# Tuning a minibinder against a Eubacterium XRE family regulator

The starting design was a 72-residue minibinder with three helices, set against an XRE family transcriptional regulator from Eubacterium. Its first helix touched the target's edge, its second lay along a target helix, and its third ran between that helix and a patch of strands and loops.

Target sequence, possibly one domain of the protein: MNLKQFDLLQYTNTVVETINQILNERNWTLKKLSDVSNISYDTLKKLMSGHTGCPTTYNLIKLSQALGVSIDYLLGLDRHLNIDYTKLPERACNLISEIANFETKLYNLNQLQGKTYIPVIVPTGCMGDEMLFDSFYADYIDVSSYEEEFGSSMMCGIKVTNKSLHPAYLKDDVLIIANDRSPAYGETGIFLKGRHVYIRKYEYGTPSVLKPVNGFGKDIVATDPSEWYVFGRVLTVIR

Starting binder: MEKLAKLTMDILRTRKFKNMNDLIVAIIEVTQQYEKDKKDDDDDDDDDDEEDDEKFLRMMVLMLYFEYRRQQ

A model of the two together, with the target as the first chain:
């Protein structure tokens, strides 16, 4: 197989198919596309015939702008942009809708003058140094007063919902999680393994050790680092 | 649900999320794996495990969301 030839055929077919789909959805003629894109009608006719190969970069930019889609979408490099939600399992559709609604709300909150909001995870089940998220929800927290000190380093918050981390962390504390995933020696991090979430002090080594934040409980020895995911480090605590 | 956890961790470690559609693709992938794991594991009639498995899926999707936001 000549991968170079295969790639070119795929892109040409995808561009034509994508444009046809968009024009049909909008009830646009090719002449309308010509007018909006400022690409000559004859050039568009040749393109849509499938015989001229991939459009020039300049014409891809004009098409992207006129149609309101990315160049990647036109080229089929992002084939999932045109998802038919009626064919997805209901569970997937529900989760996607929840995330989209949450992100939309967060965007709107951050349009308010002088306000900075980040997501916060609020566990509703048992919370401990080894958390099983029996249930939880995502909410928002105003961190405007911390913007000057921490800025974009604040990824999200985790609310402490009980006394199991006392006295290191109090009930109703919000642990602000940093964007980076590199807790220093002795810093508190959020660690995932399988179905479990751990809030622990990180002591890197061979092997690394995850220690209880409050001194109560047993150390966890991370003998196989490939089983662990570092969600983030605790940047600060909001009380 | 072990395969779901592994898939999700692999995505979290390696996947680039350029935009919301990349996140949506990942959510579809993990949800499809959830359905496979549910079928493979489920000769057990215990309904309690089903509710916990759905909470686990939601946690995995939330982790994907935060990784997407981290990359923005």
């Amino acid at each position: 197989m000549n991968l170079k030839q295969f790639d070119l055929l795929q892109y040409t077919n995808t561009v034509v198919e994508t444009i046809n789909q968009i024009l049909n959805e909008r009830n646009w003629t090719l002449k309308k596309l010509s007018d909006v894109s400022n690409i000559s009608y004859d050039t568009l006719k040749k393109l849509m015939s499938g015989h001229t190969g991939c459009p020039t970069t300049y014409n891809l930019i004009k098409l992207s702008q006129a149609l309101g889609v990315s160049i990647d979408y036109l080229l089929g490099l992002d084939r999932h942009l045109n998802i038919d939600y009626t064919k997805l399992p209901e569970r997937a559709c529900n989760l996607i809708s929840e995330i989209a609604n949450f992100e939309t709300k967060l965007y709107n909150l951050n349009q308010l003058q002088g306000k900075t909001y980040i997501p916060v995870i609020v566990p509703t089940g048992c919370m401990g140094d080894e958390m099983l998220f029996d249930s939880f929800y995502a909410d928002y927290i105003d961190v405007s007063s911390y913007e000057e000190e921490f800025g974009s380093s604040m990824m999200c918050g985790i609310k402490v919902t009980n006394k199991s981390l006392h006295p290191a962390y109090l009930k109703d504390d919000v642990l602000i999680i940093a964007n980076d995933r590199s807790p220093a020696y002795g810093e508190t991090g959020i660690f995932l393994k399988g179905r479990h979430v751990y809030i622990r002090k990180y002591e890197y080594g061979t092997p690394s050790v995850l220690k209880p934040v409050n001194g109560f409980g047993k150390d966890i020895v991370a003998t196989d680092p490939s089983e662990w995911y570092v969600f983030g480090r605790v940047l600060t605590v909001i009380r | 649900m072990e395969k779901l956890a592994k898939l999700t961790m692999d995505i979290l470690r390696t996947r680039k999320f350029k935009n919301m559609n990349d996140l949506i693709v990942a959510i579809i992938e993990v949800t499809q794996q959830y359905e496979k794991d549910k079928k493979d594991d489920d000769d057990d009639d215990d309904d309690d495990d089903e509710e916990d498995d759905e909470k686990f899926l939601r946690m995995m999707v939330l982790m994907l969301y935060f990784e997407y936001r981290r990359q923005q």

All structures and binding outcomes here came from computer prediction, not measurement. A script chose the mutations, making each trial on the best design so far, the incumbent. Mutations always refer to the binder.

Trial 1. In p.Asn21Asp/p.Ile24Ala/p.Thr31Asn, all on helix 2, the original residues touched the target's Leu81, Ile83/Ile96 and Arg91/Ala92, respectively. Computationally, this binder compared favorably with the start and became the incumbent. Asp21 added contact with the target's His80 and a hydrogen bond to the Leu81 backbone, Ala24 kept only Ile96, and Asn31 kept threonine's partners. The new bond may have helped anchor the helix, but no mutation was tested alone.

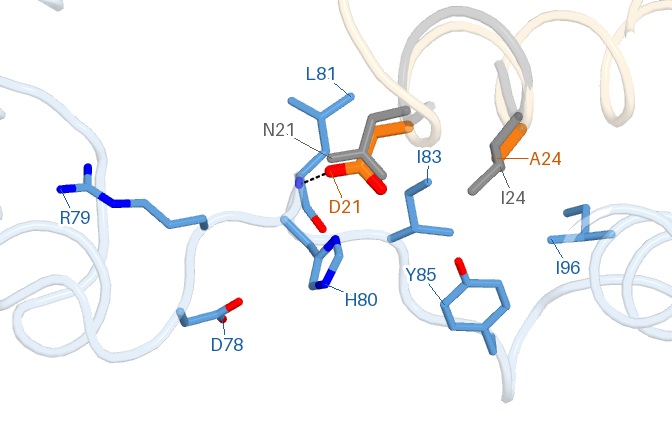
The p.Asn21Asp/p.Ile24Ala sites near the target's His80, Leu81, Ile83 and Ile96, with old side chains gray, new ones orange and target residues blue. Only one of the repeated predictions is pictured each time, with dashes for its possible hydrogen bonds; the description keeps to bonds found in a majority of the models.

Trial 2. Before p.Met9Gly/p.Phe56Leu/p.Leu57Val, Met9 rested on the target's Leu192, Lys193 and Tyr229, Phe56 on Phe133 and Arg195, and Leu57 on Arg91 and Leu95. The variant's predicted affinity decreased. Gly9 made no lasting contact, Leu56 kept only Arg195, and Val57 merely grazed its partners. Shrinking these hydrophobic side chains together probably cost too much packing.

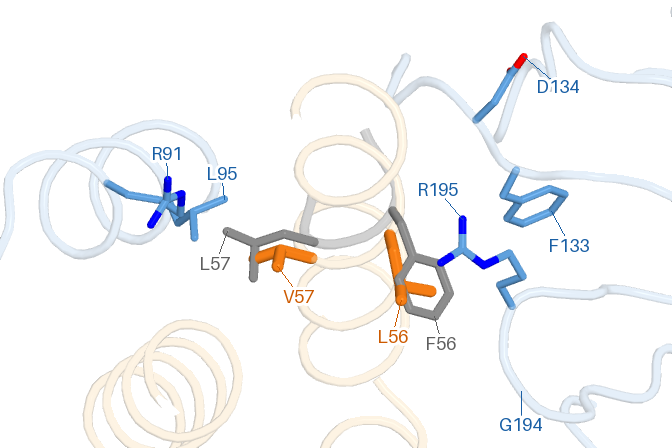
The p.Phe56Leu/p.Leu57Val sites with the target's Arg91, Leu95, Phe133 and Arg195.

Trial 3. The mutations p.Leu12Tyr/p.Leu23Met/p.Arg58Gly replaced a leucine against the target's Tyr229, another brushing Ile99, and an arginine salt-bridged to Glu98. The predicted binding outlook was likely negative. Tyr12 and Met23 kept similar contacts, but Gly58 lost the bridge. Glycine also tends to weaken helices, making it the likeliest, though unproven, cause.

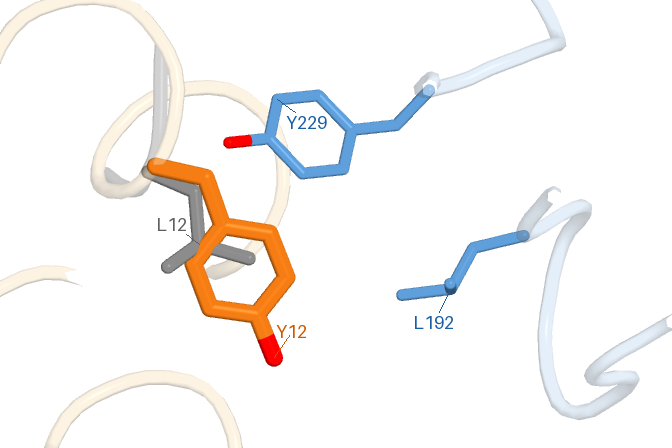
The p.Leu12Tyr site beside the target's Leu192 and Tyr229.

Trial 4. In p.Leu23Val/p.Glu54Asp/p.Lys55Met, the first two residues had only skimmed the target's Ile99 and Arg91, while Lys55 lay against Asp134. In the model, this binder bound comparably to the incumbent, which stayed. Val23 remained peripheral, Asp54 formed a salt bridge with the target's Arg91, and Met55 left Asp134 to graze Thr124, Leu132 and Phe133. The gain and loss may have canceled.

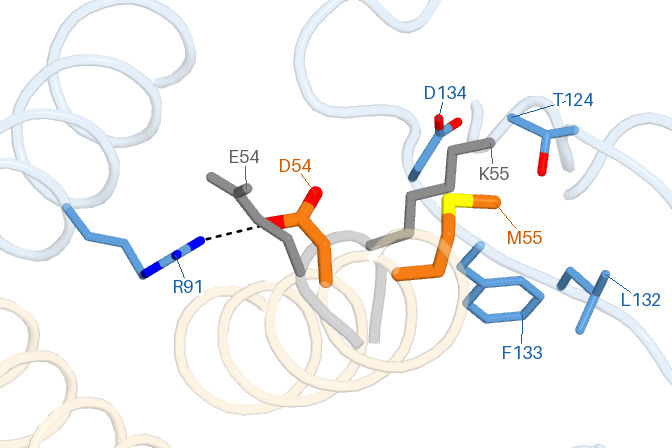
The p.Glu54Asp/p.Lys55Met sites with the target's Arg91, Phe133 and Asp134.

Trial 5. Before p.Met1Gln/p.Asp52Trp/p.Met63Ile, Met1 brushed the target's Arg195, Asp52 bonded to it through its backbone while sitting near the like-charged Asp134, and Met63 touched Leu192 and Phe231. Predicted affinity was maintained. Gln1 hydrogen-bonded to the target's Arg195, Trp52 found no stable partner, and Ile63 exchanged Leu192 for Phe133. The binder's Asp53 also lost its bridge to Arg195, so contacts seemed reshuffled without net benefit.

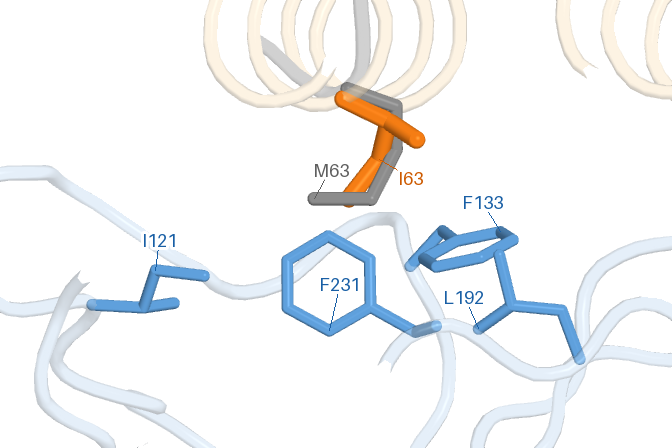
The p.Met63Ile site among the target's Phe133, Leu192 and Phe231.

Trial 6. Alone, p.Asp53Asn neutralized a residue salt-bridged to the target's Arg195. The computed outlook for binding was likely neutral. Asn53 hydrogen-bonded to the same arginine, suggesting that a polar partner sufficed without the charge.

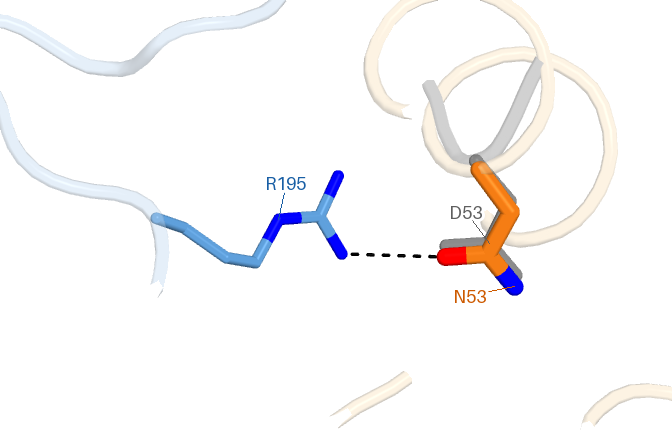
The p.Asp53Asn site facing the target's Arg195.

Trial 7. The mutation p.Arg69Pro replaced a helix 3 arginine that paired with the target's Glu103 and leaned on Leu106 and Pro119. Computationally, this binder compared unfavorably with the incumbent. Pro69 held none of those contacts. Proline also lacks the amide hydrogen a helix needs, so it may have distorted the helix's end.

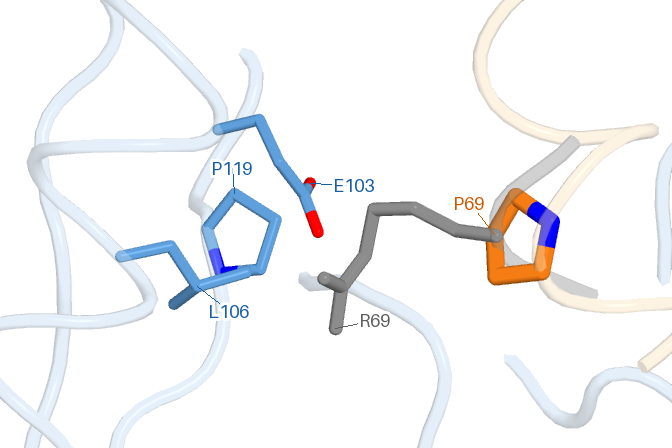
The p.Arg69Pro site with the target's Glu103, Leu106 and Pro119.

Trial 8. Next door, p.Arg70Ser shortened a residue that touched the target's Met155, Asn179 and Arg181 and hydrogen-bonded to the backbones of Asn179 and Phe231. Modelled affinity held steady. Ser70 kept only the packing against Asn179. Relief from repulsion by the target's Arg181 may have offset the lost bonds.

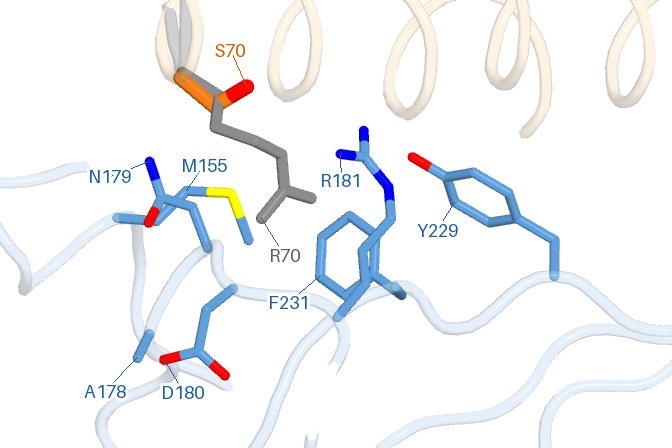
The p.Arg70Ser site near the target's Met155, Asn179, Arg181 and Phe231.

Trial 9. The mutation p.Val25Trp enlarged a residue that just reached the target's Leu81 and Ile83. The predicted effect on binding was likely neutral. Trp25 settled against both, and the contacts did not explain why this brought no gain.

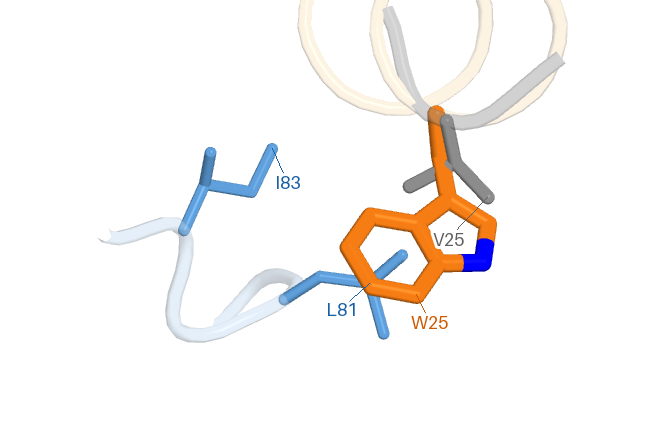
The p.Val25Trp site beside the target's Leu81 and Ile83.

Trial 10. Before p.Ile27Ser/p.Val61Leu/p.Phe66Ile, Ile27 covered the target's Leu95, Ile96 and Ile99, Val61 shared Leu95 and Ile99, and Phe66 met Pro119, Ile121, Cys156 and Phe231. This binder was predicted to bind far worse than the incumbent. Ser27 lost its hold, Leu61 kept only Leu95, and Ile66 traded Pro119 for Met155. The binder's Ala24, Ile28 and Leu57 also lost contacts with the target helix. Disrupted packing on that hydrophobic face was the probable cause, though no mutation was isolated.

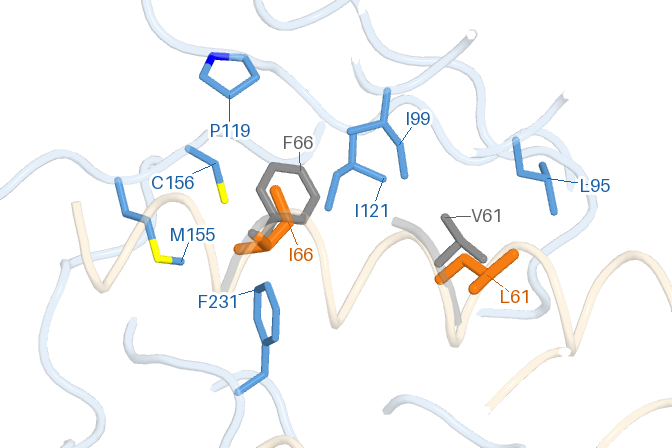
The p.Val61Leu/p.Phe66Ile sites with the target's Leu95, Ile99, Ile121 and Phe231.

Trial 11. In p.Lys18Glu/p.Ile28Gln/p.Leu62Glu, Lys18 had no regular partner, Ile28 touched the target's Leu88 and Ile96, and Leu62 touched Ala138. Predicted affinity fell. Glu18 stayed free, Gln28 lost Ile96, and Glu62 only grazed Ile121, Phe133 and Ser135. Polar groups probably suited these greasy sites poorly, especially a carboxylate near the target's Glu98.

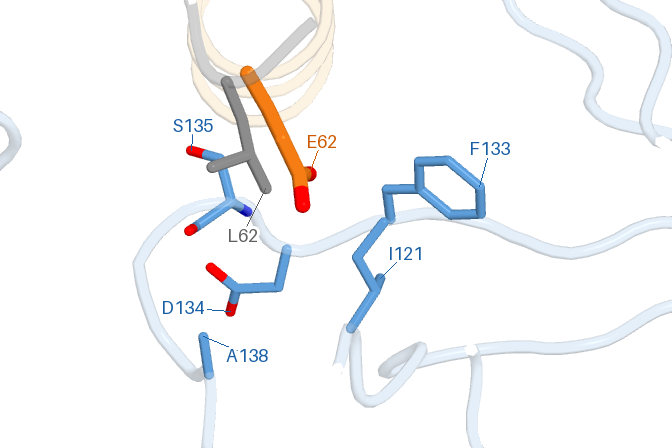
The p.Leu62Glu site among the target's Ile121, Phe133, Ser135 and Ala138.

Trial 12. The single mutation p.Leu62Trp revisited the leucine resting on the target's Ala138. The computed binding outlook was likely positive, and this variant became the incumbent. Trp62 reached the target's Glu98, Ile99, Phe102, Phe136 and Ala138, hydrogen-bonding to Glu98. The binder's Arg58 also gained a bond to the target's Phe136 backbone. The indole apparently filled space that leucine had left open, while its NH suited the pocket's acidic side.

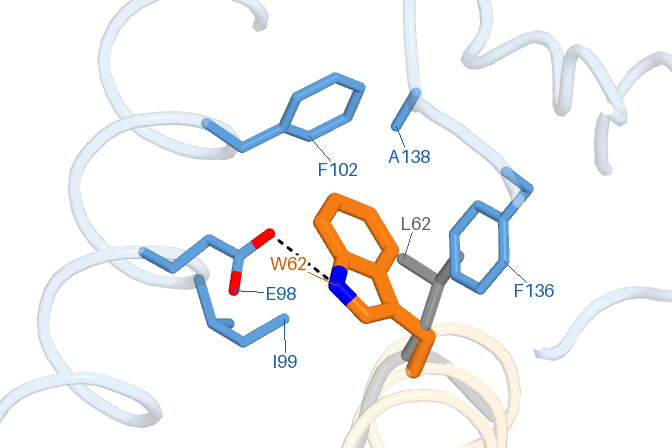
The p.Leu62Trp site with the target's Glu98, Ile99, Phe102, Phe136 and Ala138.

Trial 13. The mutation p.Met59Leu altered a side chain spanning the target's Phe133, Asp134, Leu192 and Val197. Computationally, the binder was on a par with the incumbent. Leu59 kept Phe133 and Asp134, suggesting that methionine's longer reach added little.

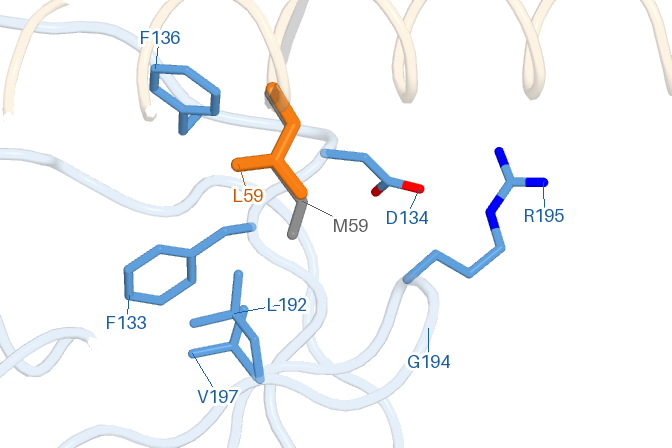
The p.Met59Leu site near the target's Phe133, Asp134, Leu192 and Val197.

Trial 14. Before p.Met20Phe, the methionine lay on the target's Ile99, Ala100 and Glu103. Predicted affinity was essentially unchanged. Phe20 exchanged Glu103 for Ile96, while the binder's Asp21 lost its bond to the target's Leu81 backbone. Better hydrophobic packing may have balanced that loss.

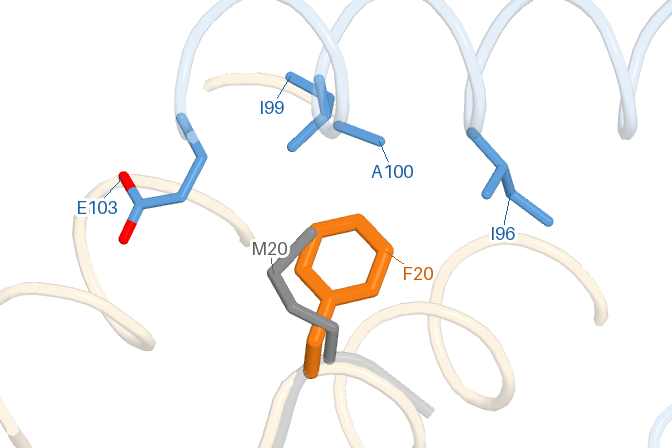
The p.Met20Phe site against the target's Ile96, Ile99, Ala100 and Glu103.

Trial 15. The mutations p.Ala5Tyr/p.Glu35Asp/p.Asp53Asn changed an alanine with no lasting contact and acids paired with the target's Arg91 and Arg195, respectively. The modelled binding outlook was likely neutral. Tyr5 hydrogen-bonded to the backbones of the target's Gly194 and Glu227, Asp35 kept its bridge, and Asn53 again made a hydrogen bond. The new bonds may have been too exposed to add much.

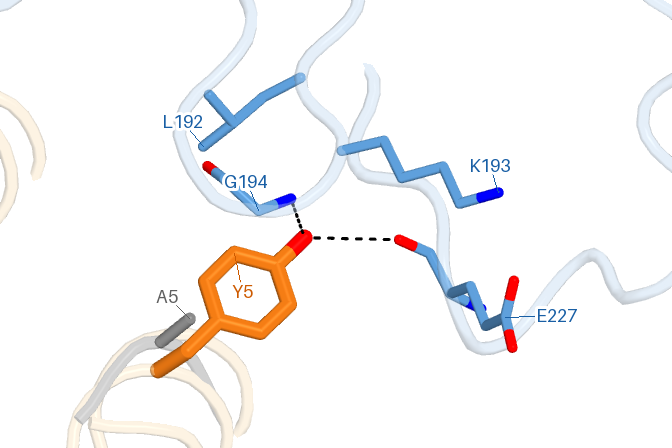
The p.Ala5Tyr site near the target's Gly194 and Glu227.

Trial 16. On its own, p.Glu35Asp shortened the acid bridging to the target's Arg91. This binder was predicted to bind much like the incumbent. Asp35 kept the bridge, while the binder's Asn31 gained a hydrogen bond to Arg91 and Glu54 lost its bridge there. The flexible arginine seemed to accept several arrangements.

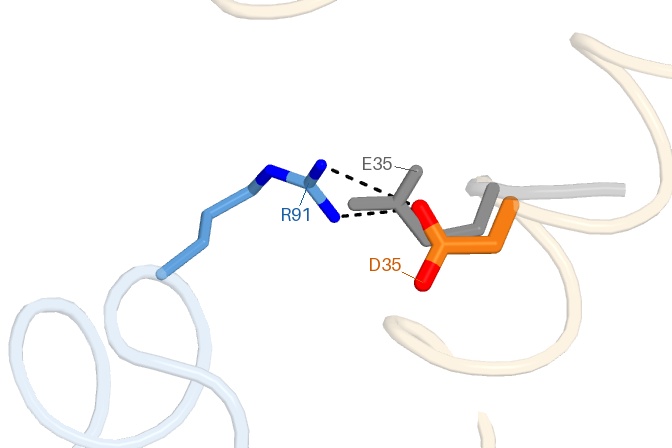
The p.Glu35Asp site facing the target's Arg91.

Trial 17. The mutation p.Phe66Val removed a ring set among the target's Pro119, Ile121, Met155, Cys156 and Phe231. Computed affinity was maintained, although Val66 kept only Met155 and Phe231. The ring appeared dispensable, at least with Trp62 present, which pointed tentatively to positions 27 and 61 for the drop in trial 10.

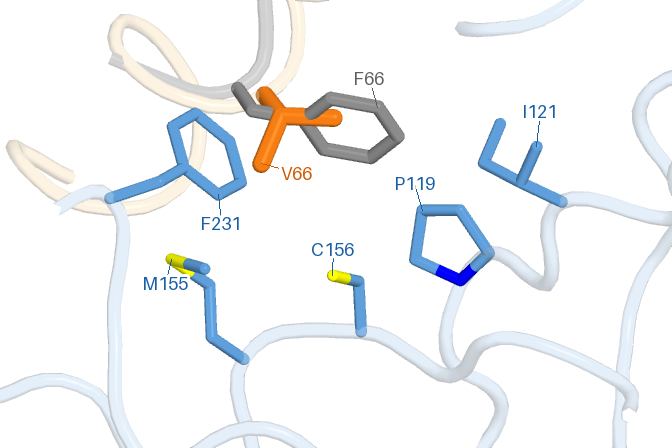
The p.Phe66Val site among the target's Pro119, Ile121, Met155, Cys156 and Phe231.

Trial 18. The mutation p.Arg69Leu returned to the arginine touching the target's Glu103, Leu106 and Pro119. The predicted binding outlook was likely neutral. Leu69 retained only Pro119. Since the salt bridge appeared expendable, proline's earlier penalty more plausibly came from backbone disruption or losing all contact.

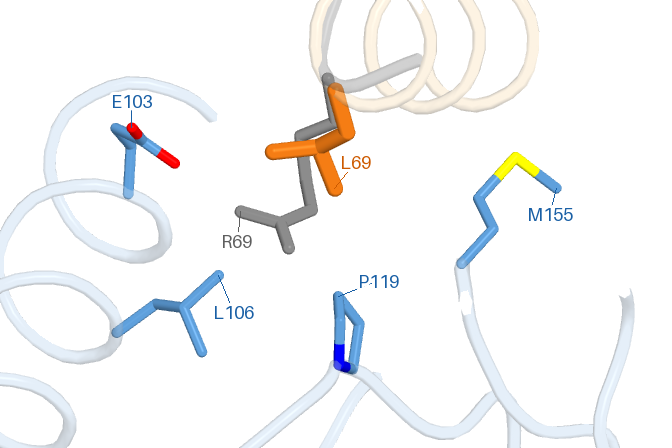
The p.Arg69Leu site with the target's Glu103, Leu106 and Pro119.

The best design was the one from trial 12, carrying p.Asn21Asp/p.Ile24Ala/p.Thr31Asn/p.Leu62Trp. It was predicted to bind better than the start, with a confidently modelled interface.

Final binder: MEKLAKLTMDILRTRKFKNMDDLAVAIIEVNQQYEKDKKDDDDDDDDDDEEDDEKFLRMMVWMLYFEYRRQQ

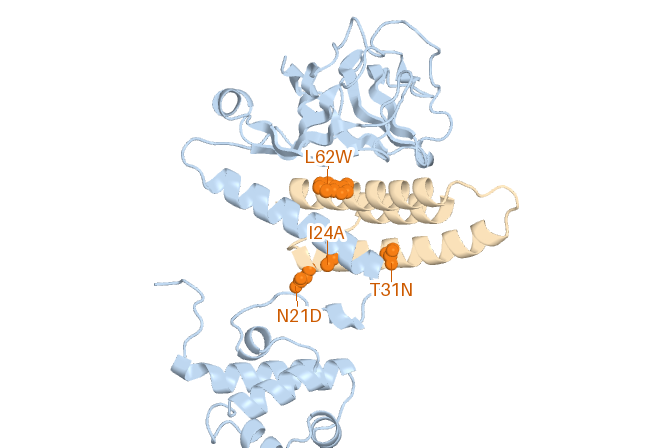
The final complex, with the target pale blue, the binder pale orange and side chains that differ from the start as orange spheres.

So what did this target want? The predictions favored tryptophan at binder position 62, filling the pocket by the target's Phe102 and Phe136 and bonding to Glu98. They also favored hydrophobic side chains at binder positions 27, 28, 57 and 61, covering the target's Leu95, Ile96 and Ile99. Keeping Met9, Phe56 and Arg58 looked prudent, as did keeping Asp21, Ala24 and Asn31 together, although all this evidence beyond position 62 came from combined mutations.

Elsewhere the predictions were permissive. Either acid served at binder position 35, a neutral amide at 53, and alternative hydrophobic residues at 20, 59, 66 and 69, while extra bulk at 25 earned nothing. They argued against proline in helix 3 and against combinations that introduced glycine at helical contacts or made the hydrophobic core of the interface polar.